Researcher: The target is the ribonuclease VapC from Actinomycetota.

Target sequence: MTMFVDTGIAIAVLDVDDPRHRPAVSRLAREPDPRILSSTWGEVMVAAYAKGERQIRLATEILDTAFDRVDLDREVVETAARLRGRLLRKGVASSRLPMLDAMVVAAAVVHDDKAMTTDRTWPLAELRVKQRVVIV

Starting minibinder: MSPEEQAAIDARNLARARAIFKNITMHNEGVSEEEAEAMFEAFRADYNARIGGTPEEMLEEFLDLVDQ

Here is the predicted structure of the unmutated complex.
Amino acid sequence: MTMFVDTGIAIAVLDVDDPRHRPAVSRLAREPDPRILSSTWGEVMVAAYAKGERQIRLATEILDTAFDRVDLDREVVETAARLRGRLLRKGVASSRLPMLDAMVVAAAVVHDDKAMTTDRTWPLAELRVKQRVVIV
Amino acid sequence: MSPEEQAAIDARNLARARAIFKNITMHNEGVSEEEAEAMFEAFRADYNARIGGTPEEMLEEFLDLVDQ
Repeated sequence: MTMFVDTGIAIAVLDVDDPRHRPAVSRLAREPDPRILSSTWGEVMVAAYAKGERQIRLATEILDTAFDRVDLDREVVETAARLRGRLLRKGVASSRLPMLDAMVVAAAVVHDDKAMTTDRTWPLAELRVKQRVVIV
Repeated sequence: MSPEEQAAIDARNLARARAIFKNITMHNEGVSEEEAEAMFEAFRADYNARIGGTPEEMLEEFLDLVDQ
């Protein structure tokens, strides 16, 4: 079974001082196939590119070793749009699940797998995906 | 799952354990990447001699030791 991580999990893995670092790496140690979408990878790497070559090298090595990087496909992007559209139809602001996060949830839905996040505020009940999301 | 698929999973899990170990060790001990790599291999050799479990079990042992 695969596991798609969000930005918060990836940051927690990189930053030893993050309060979620230990629970994130412990939970991931039990996953045989942890994945990171290219969009999430890019979002996480912004801070590394802002800091310079040493941080770029370290962050790239950790992320490329800890996760398999997966490109977006049309089905995932369309599913993310459907999830955010469903929120709007229910009167819930789609900003409660930004597009990058929606793609993580969508990847889990499309692949019949799970997502992992540090964000307790995702509108999981409204999307009927609570059973697919591990919150750290 | 075939033996080849399991071996690939174990190799990936070992690489992940190495990366996580080195990141924590460099941060906590202030050592170079080369020193952290040597520390990982010493830990791995000791774990394998005592336990011989999977890479993910070895990582959990390390994380428990970090917590004290």

Modeller: All the structures and binding effects we discuss are computed predictions, not measurements.

Researcher: The first mutant changes the binder's glutamate 61 to tyrosine, in helix 3. Is it a stronger binder?

Modeller: The starting design has no reliable placement on the target, so Glu61 has no contacts to name. Predicted binding is about the same, and the mutant cannot be placed either. The start remains the working design.

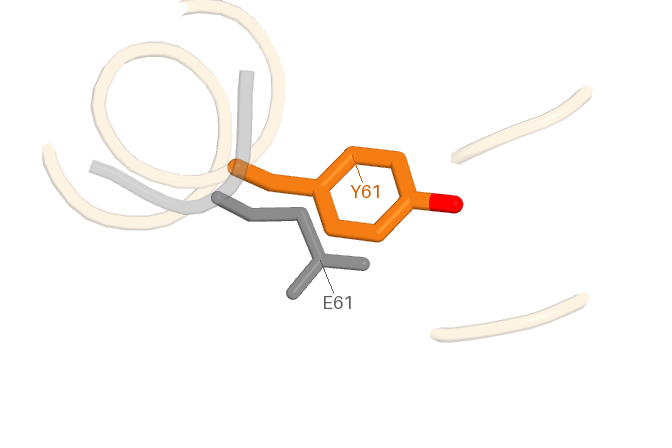
Glutamate 61 to tyrosine, with the old side chain gray and the new one orange; target residues, otherwise blue, are too distant to appear. These views use one predicted model apiece and draw its polar contacts as dashes; the text follows the consensus of the predictions, so the two can differ.

Researcher: What happens to binding with isoleucine 20 to alanine, in helix 1?

Modeller: It likely goes down. Alanine offers less hydrophobic surface, but without a dependable pose I cannot tie the loss to a contact.

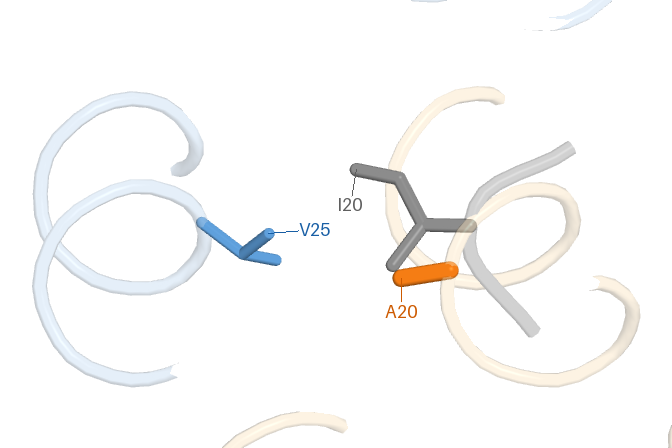
Isoleucine 20 to alanine, with target Val25.

Researcher: Take arginine 12 to glycine in helix 1, with glutamate 60 to aspartate and leucine 63 to methionine in helix 3. Does this mutant gain binding?

Modeller: No, it is predicted to lose binding. Its placement is still uncertain, and although glycine may destabilize the helix, no edit can be singled out.

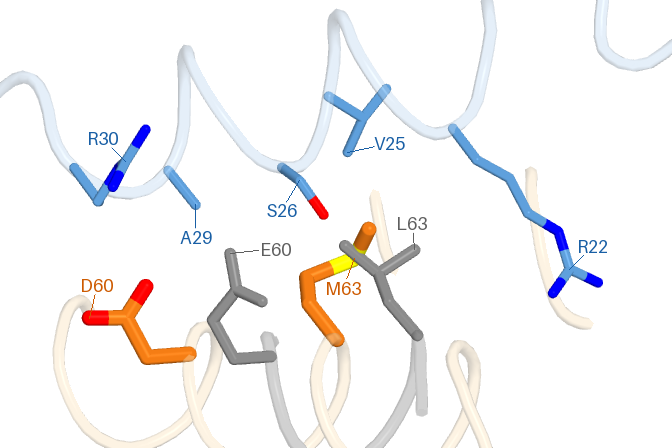
Leucine 63 to methionine and glutamate 60 to aspartate, with target Arg22, Val25, Ser26, Ala29 and Arg30.

Researcher: Could histidine 27 to valine, in helix 1, cost the binder some grip?

Modeller: Yes, the predicted grip loosens. Valine lacks histidine's hydrogen-bonding ring and is a poor helix former, but there is no trustworthy pose to show what matters.

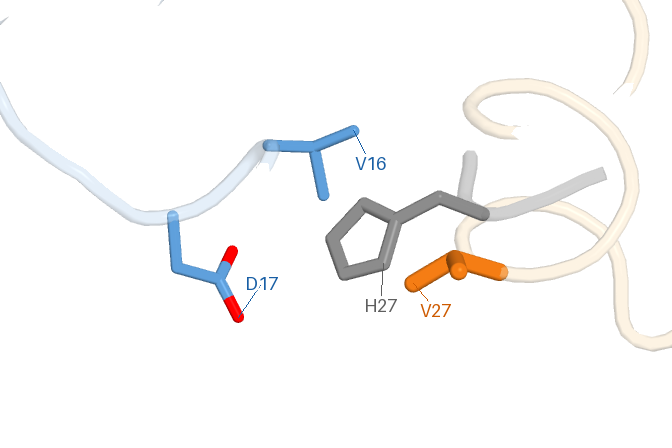
Histidine 27 to valine, with target Val16 and Asp17.

Researcher: Is alanine 19 to glycine, also in helix 1, beneficial, detrimental or neutral?

Modeller: Detrimental, by prediction. The complex remains unresolved, so a floppier helix is only a guess at the cause.

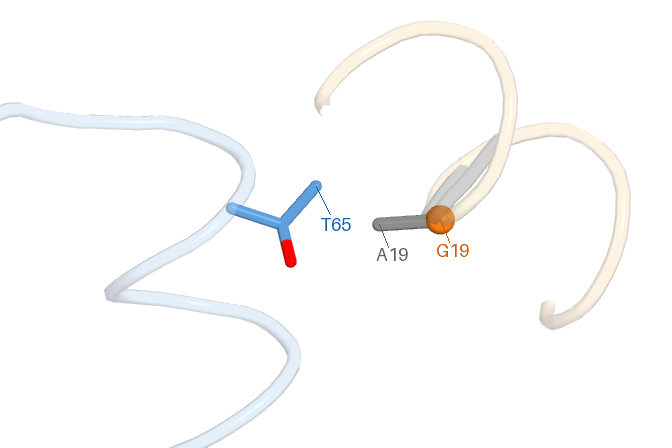
Alanine 19 to glycine, with target Thr65.

Researcher: With glutamate 56 to alanine, in helix 3, does the mutant bind more tightly or more loosely than the working design?

Modeller: Neither; it is expected to bind about as well, again with no settled position. We keep the starting sequence.

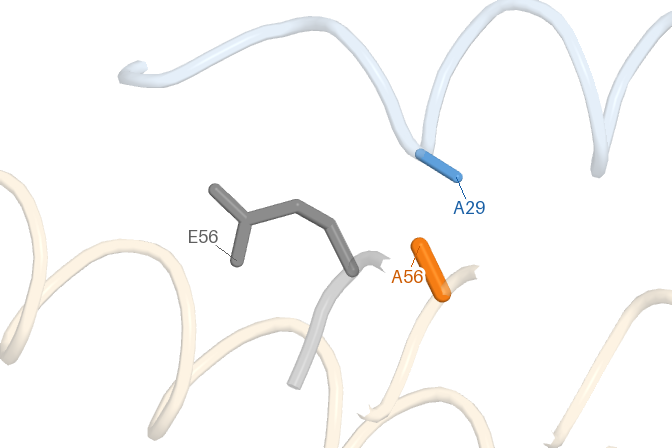
Glutamate 56 to alanine, with target Ala29.

Researcher: Does asparagine 13 to leucine, in helix 1, make a stronger binder?

Modeller: Yes, it is predicted to be stronger, and it becomes the working design. The binder can now be placed, yet Leu13 only grazes target Ala29 and Glu31, too little to explain the gain.

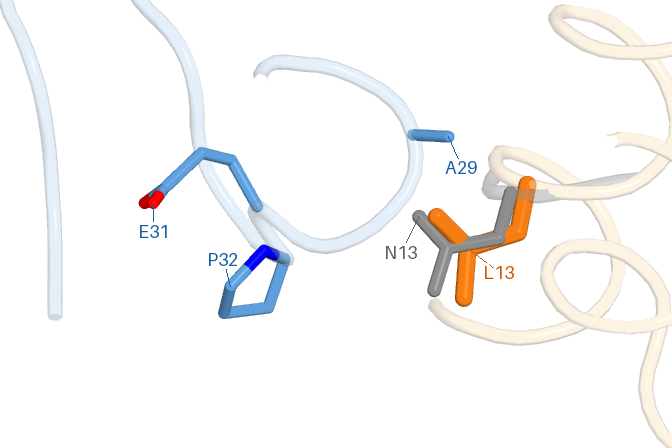
Asparagine 13 to leucine, with target Ala29, Glu31 and Pro32.

Researcher: Next is arginine 16 to tyrosine, in helix 1. The arginine hydrogen-bonds to the target backbone at Leu28, Glu31 and Ala66, and rests against Pro34 and Ala66. What happens to binding?

Modeller: It likely goes up a great deal, and Tyr16 joins the working design. The tyrosine hydrogen-bonds to the backbone of target Val13 and nestles among Val13, Val25, Ile62 and Ala66. These nonpolar helical residues probably suit an aromatic ring better than a charged group.

The binder also shifts. Its Glu5 now meets target Pro32, and its Ile9 meets target Ala29 and Glu31. Its Arg12 gives up salt bridges to target Asp33 and Asp68, and its Ala19 leaves target Thr65.

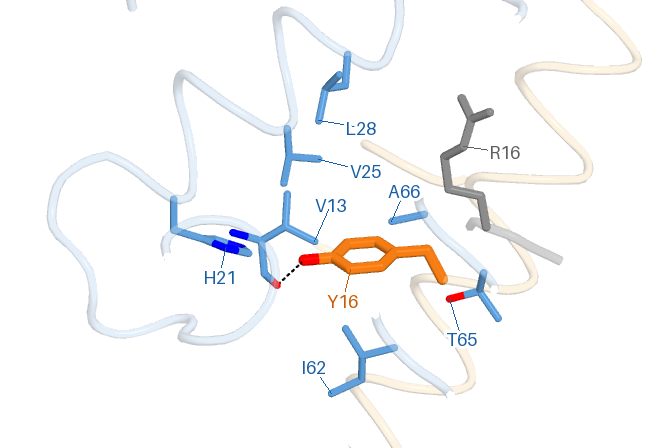
Arginine 16 to tyrosine, with target residues including Val13, Val25, Ile62 and Ala66.

Researcher: Now combine leucine 13 to asparagine, tyrosine 16 to tryptophan and glutamate 56 to alanine. The binder's Leu13 and Glu56 both lean on target Ala29, while its Tyr16 occupies that nonpolar patch. Should this count as a gain?

Modeller: No, the predicted effect is neutral, so the working design stands. Trp16 covers the same patch plus target Ala29, without the hydrogen bond. Asn13 bonds to the backbone of that alanine, which Ala56 hardly reaches. Binder Ile20, Asn23 and His27 pick up target Val25, Leu14 and Val16 respectively, while binder Glu5 and Ile9 lose their recent contacts. Another large aromatic seems tolerable at 16, though the edits could offset one another.

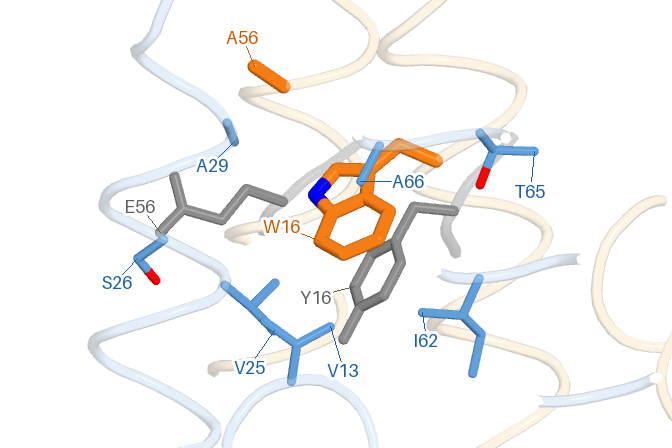
Tyrosine 16 to tryptophan and glutamate 56 to alanine, with target residues including Val13, Val25, Ala29 and Ile62.

Researcher: In helix 3, take glutamate 56 to phenylalanine, leucine 63 to methionine and aspartate 67 to threonine. Glu56 touches target Ala29, Leu63 touches target Val16, and Asp67 forms a salt bridge with target Arg22. Could this cost some grip?

Modeller: Yes, the modelled grip loosens sharply. Phe56 still lies against target Ala29, but Met63 only brushes target His21 and Arg22, and Thr67 scarcely reaches that arginine. Binder Ile9 and Arg12 also lose contact with target Ala29 and Ala66 respectively. The missing salt bridge is a plausible cause, though these edits are not separated.

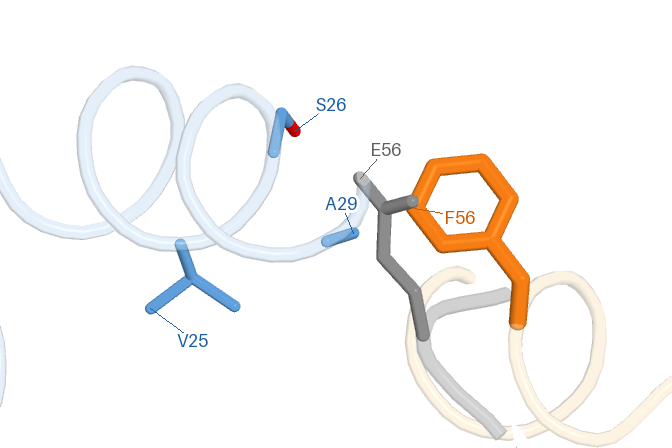
Glutamate 56 to phenylalanine, with target Val25, Ser26 and Ala29.

Researcher: Consider alanine 15 to glutamate, glutamate 33 to proline and aspartate 64 to glutamate, one per helix. Ala15 sits against target Thr65, Glu33 lies near the like-charged target Glu61, and Asp64 pairs with target Arg22. Beneficial, detrimental or neutral?

Modeller: Strongly detrimental in the prediction, and the binder no longer has a reliable placement. Glutamate may crowd position 15, proline may disrupt helix 2, or the longer acid may pair poorly. Their shares cannot be told apart.

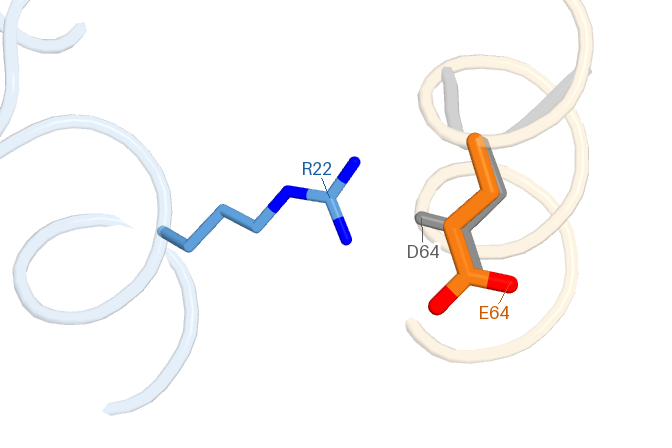
Aspartate 64 to glutamate, with target Arg22, the mutant overlaid on the earlier design's pose.

Researcher: Arginine 44 to glutamate reverses a charge in helix 2, at a position with no lasting target contact. Is binding tighter or looser?

Modeller: Neither; computed binding is about the same. Glu44 does not engage the target either, which probably explains it. The edit is not kept.

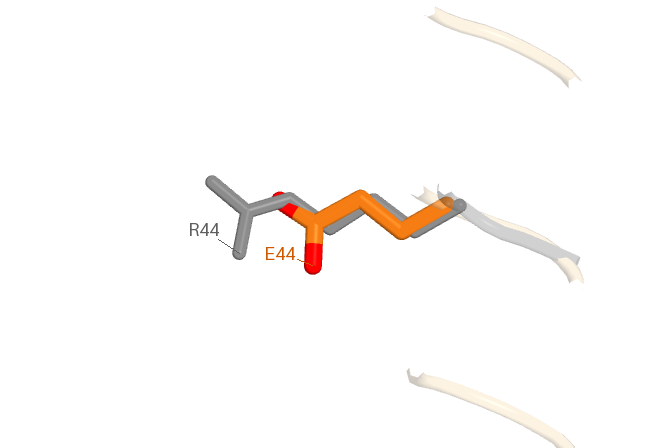
Arginine 44 to glutamate, with no target residue near enough to draw.

Researcher: Tyrosine 16 to glutamine replaces the ring lying on target Val13, Val25, Ile62 and Ala66. Is this mutant a stronger binder?

Modeller: No, it is predicted to be far weaker, and its pose becomes uncertain. Glutamine can form hydrogen bonds but lacks a broad nonpolar face. Alongside arginine and tryptophan, it suggests that aromatic bulk is what this patch rewards.

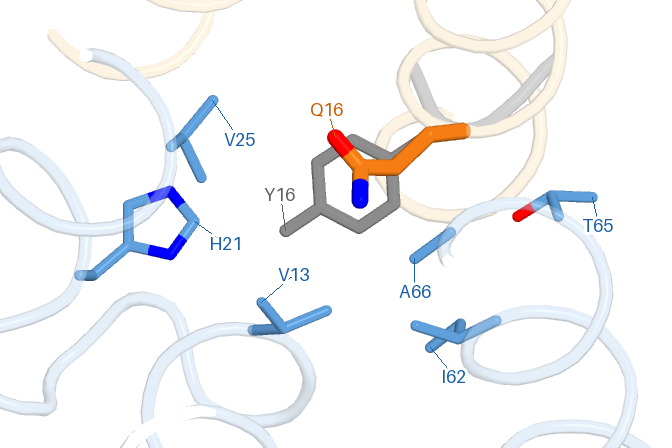
Tyrosine 16 to glutamine, overlaid on the earlier design's pose, with target residues including Val13, Val25, Ile62 and Ala66.

Researcher: What happens with isoleucine 51 to valine? This helix 2 residue has no consistent contact with the target.

Modeller: Binding likely stays put. Val51 has none either, so the interface presumably does not miss the extra carbon. We keep isoleucine.

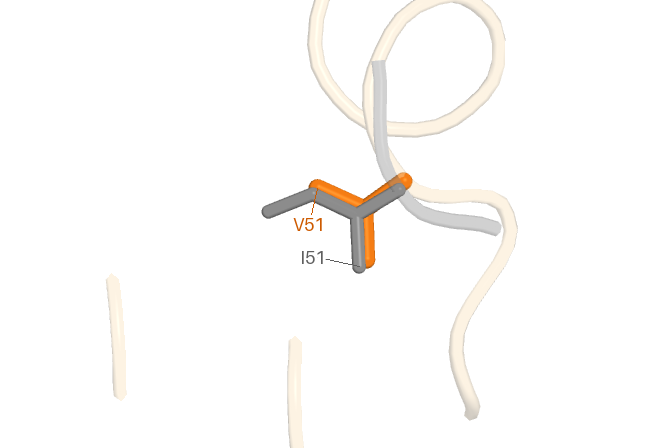
Isoleucine 51 to valine, with no target residue within drawing range.

Researcher: Alanine 42 to glutamate is also in helix 2, where the alanine has no steady partner on the target. Is it a gain-of-binding edit?

Modeller: No, it is predicted to be neutral. The glutamate likewise finds no partner, and the working design is unchanged.

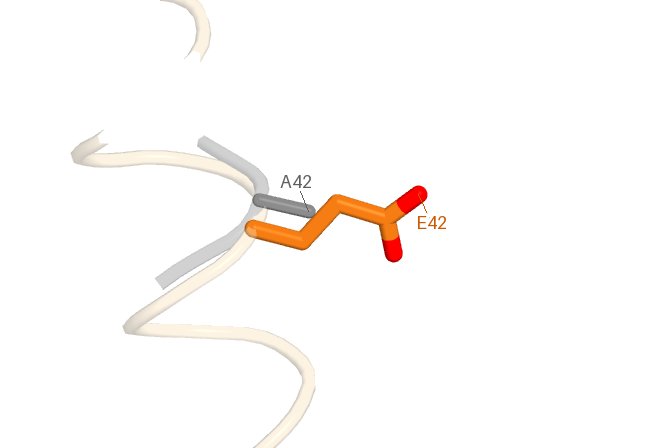
Alanine 42 to glutamate, with no target residue close enough to show.

Researcher: Combine leucine 13 to asparagine, alanine 42 to glutamate and glutamate 56 to alanine. Leu13 and Glu56 both contact target Ala29, and Ala42 is unengaged. Could the grip suffer?

Modeller: No, the predicted grip tightens, and all three edits enter the working design. Asn13 hydrogen-bonds to the backbone of target Ala29, Ala56 just skims that residue, and Glu42 stays unengaged. Binder Tyr16 gains a hydrogen bond to the backbone of target Val25 and packing against target Ala29 and Thr65. Binder Glu5 loses target Pro32, and binder Ile9 loses target Ala29 and Glu31.

A better-seated tyrosine may be the reason, but no single edit earns the credit. Leucine is favored at 13 in the starting sequence, so the preference there may depend on its surroundings.

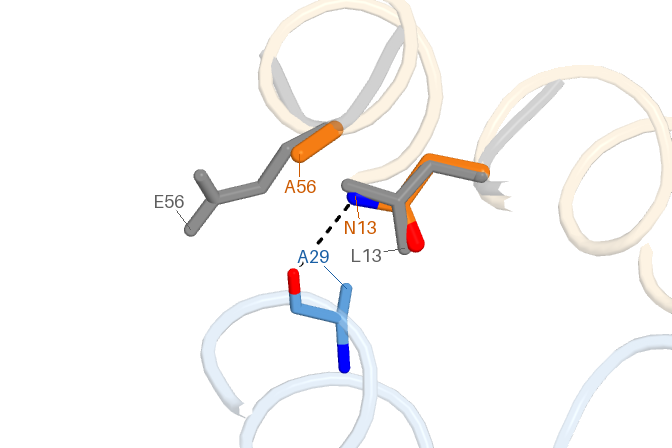
Glutamate 56 to alanine and leucine 13 to asparagine, with target Ala29, the old binder overlaid on the new pose.

Researcher: Choose a label for arginine 12 to tyrosine: beneficial, detrimental or neutral. The arginine hydrogen-bonds to the backbone of the target's loop at Glu31 and Pro32.

Modeller: Detrimental, by a large predicted margin. Tyr12 bonds instead to the backbone of target Thr65 and Ala66 and presses on Thr65, while binder Asn13 loses its bond to target Ala29. Arginine's long reach and multiple hydrogen-bond donors probably hold the loop in a way tyrosine cannot.

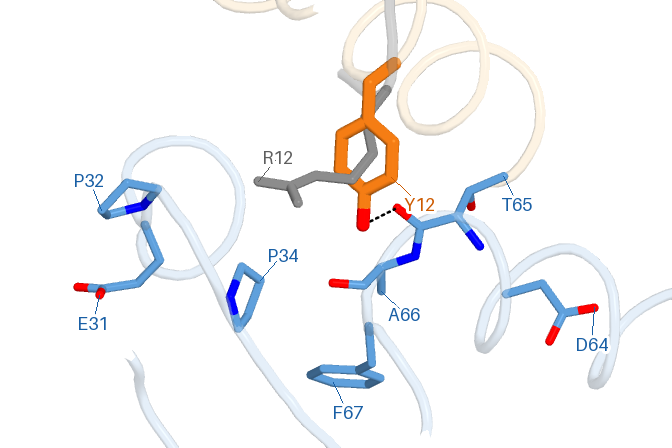
Arginine 12 to tyrosine, with target residues including Glu31, Pro32, Thr65 and Ala66.

Researcher: Which design comes out best overall?

Modeller: The one carrying arginine 16 to tyrosine, alanine 42 to glutamate and glutamate 56 to alanine, with position 13 back to its original asparagine. It is predicted to bind far better than the start, with a confidently modelled interface.

Final sequence: MSPEEQAAIDARNLAYARAIFKNITMHNEGVSEEEAEAMFEEFRADYNARIGGTPAEMLEEFLDLVDQ

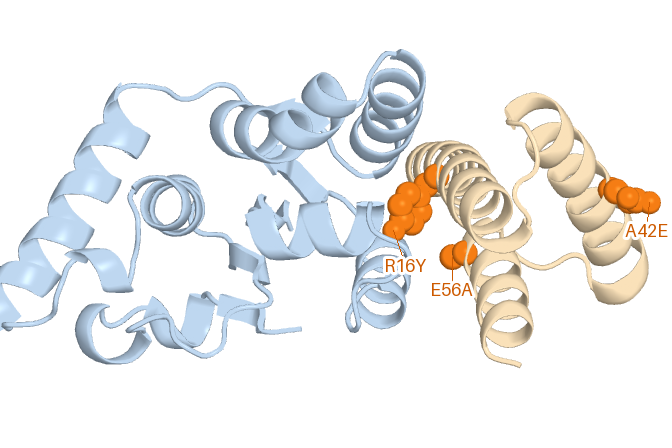
The whole final complex, with the target pale blue, the binder pale orange and side chains that differ from the start as orange spheres.

Researcher: What does this target want from a binder?

Modeller: The predictions favor an interface carried mainly by helix 1. At its center is a large aromatic at 16, with tyrosine best supported, against target Val25, Ala29, Thr65 and Ala66. Beside it, binder Arg12 and Asn13 supply hydrogen bonds to the target backbone.

Small alanines at 15 and 19 fit against the target helix bearing Glu61, Ile62 and Thr65. The binder's hydrophobic Ile9, Ile20, Ile24 and Met26 cover target Pro32, Val25, Val16 and Leu58 respectively, and its Asn23 and His27 hydrogen-bond to target Leu14 and Asp17. Opposite charges complete the fit: binder Lys22 with target Glu61, binder Glu33 with target Arg57, and the helix 3 acids Glu60, Asp64 and Asp67 around target Arg22. Many of these roles rest on the modelled structure alone.

The predictions argue against arginine or glutamine at 16 and tyrosine at 12 and, from the uncertainly placed start, against glycine at 19, alanine at 20 and valine at 27. Disturbing the acids around target Arg22 also looks risky, though that evidence comes from combined edits. Single edits at binder positions 42, 44 and 51, off the interface, make little predicted difference.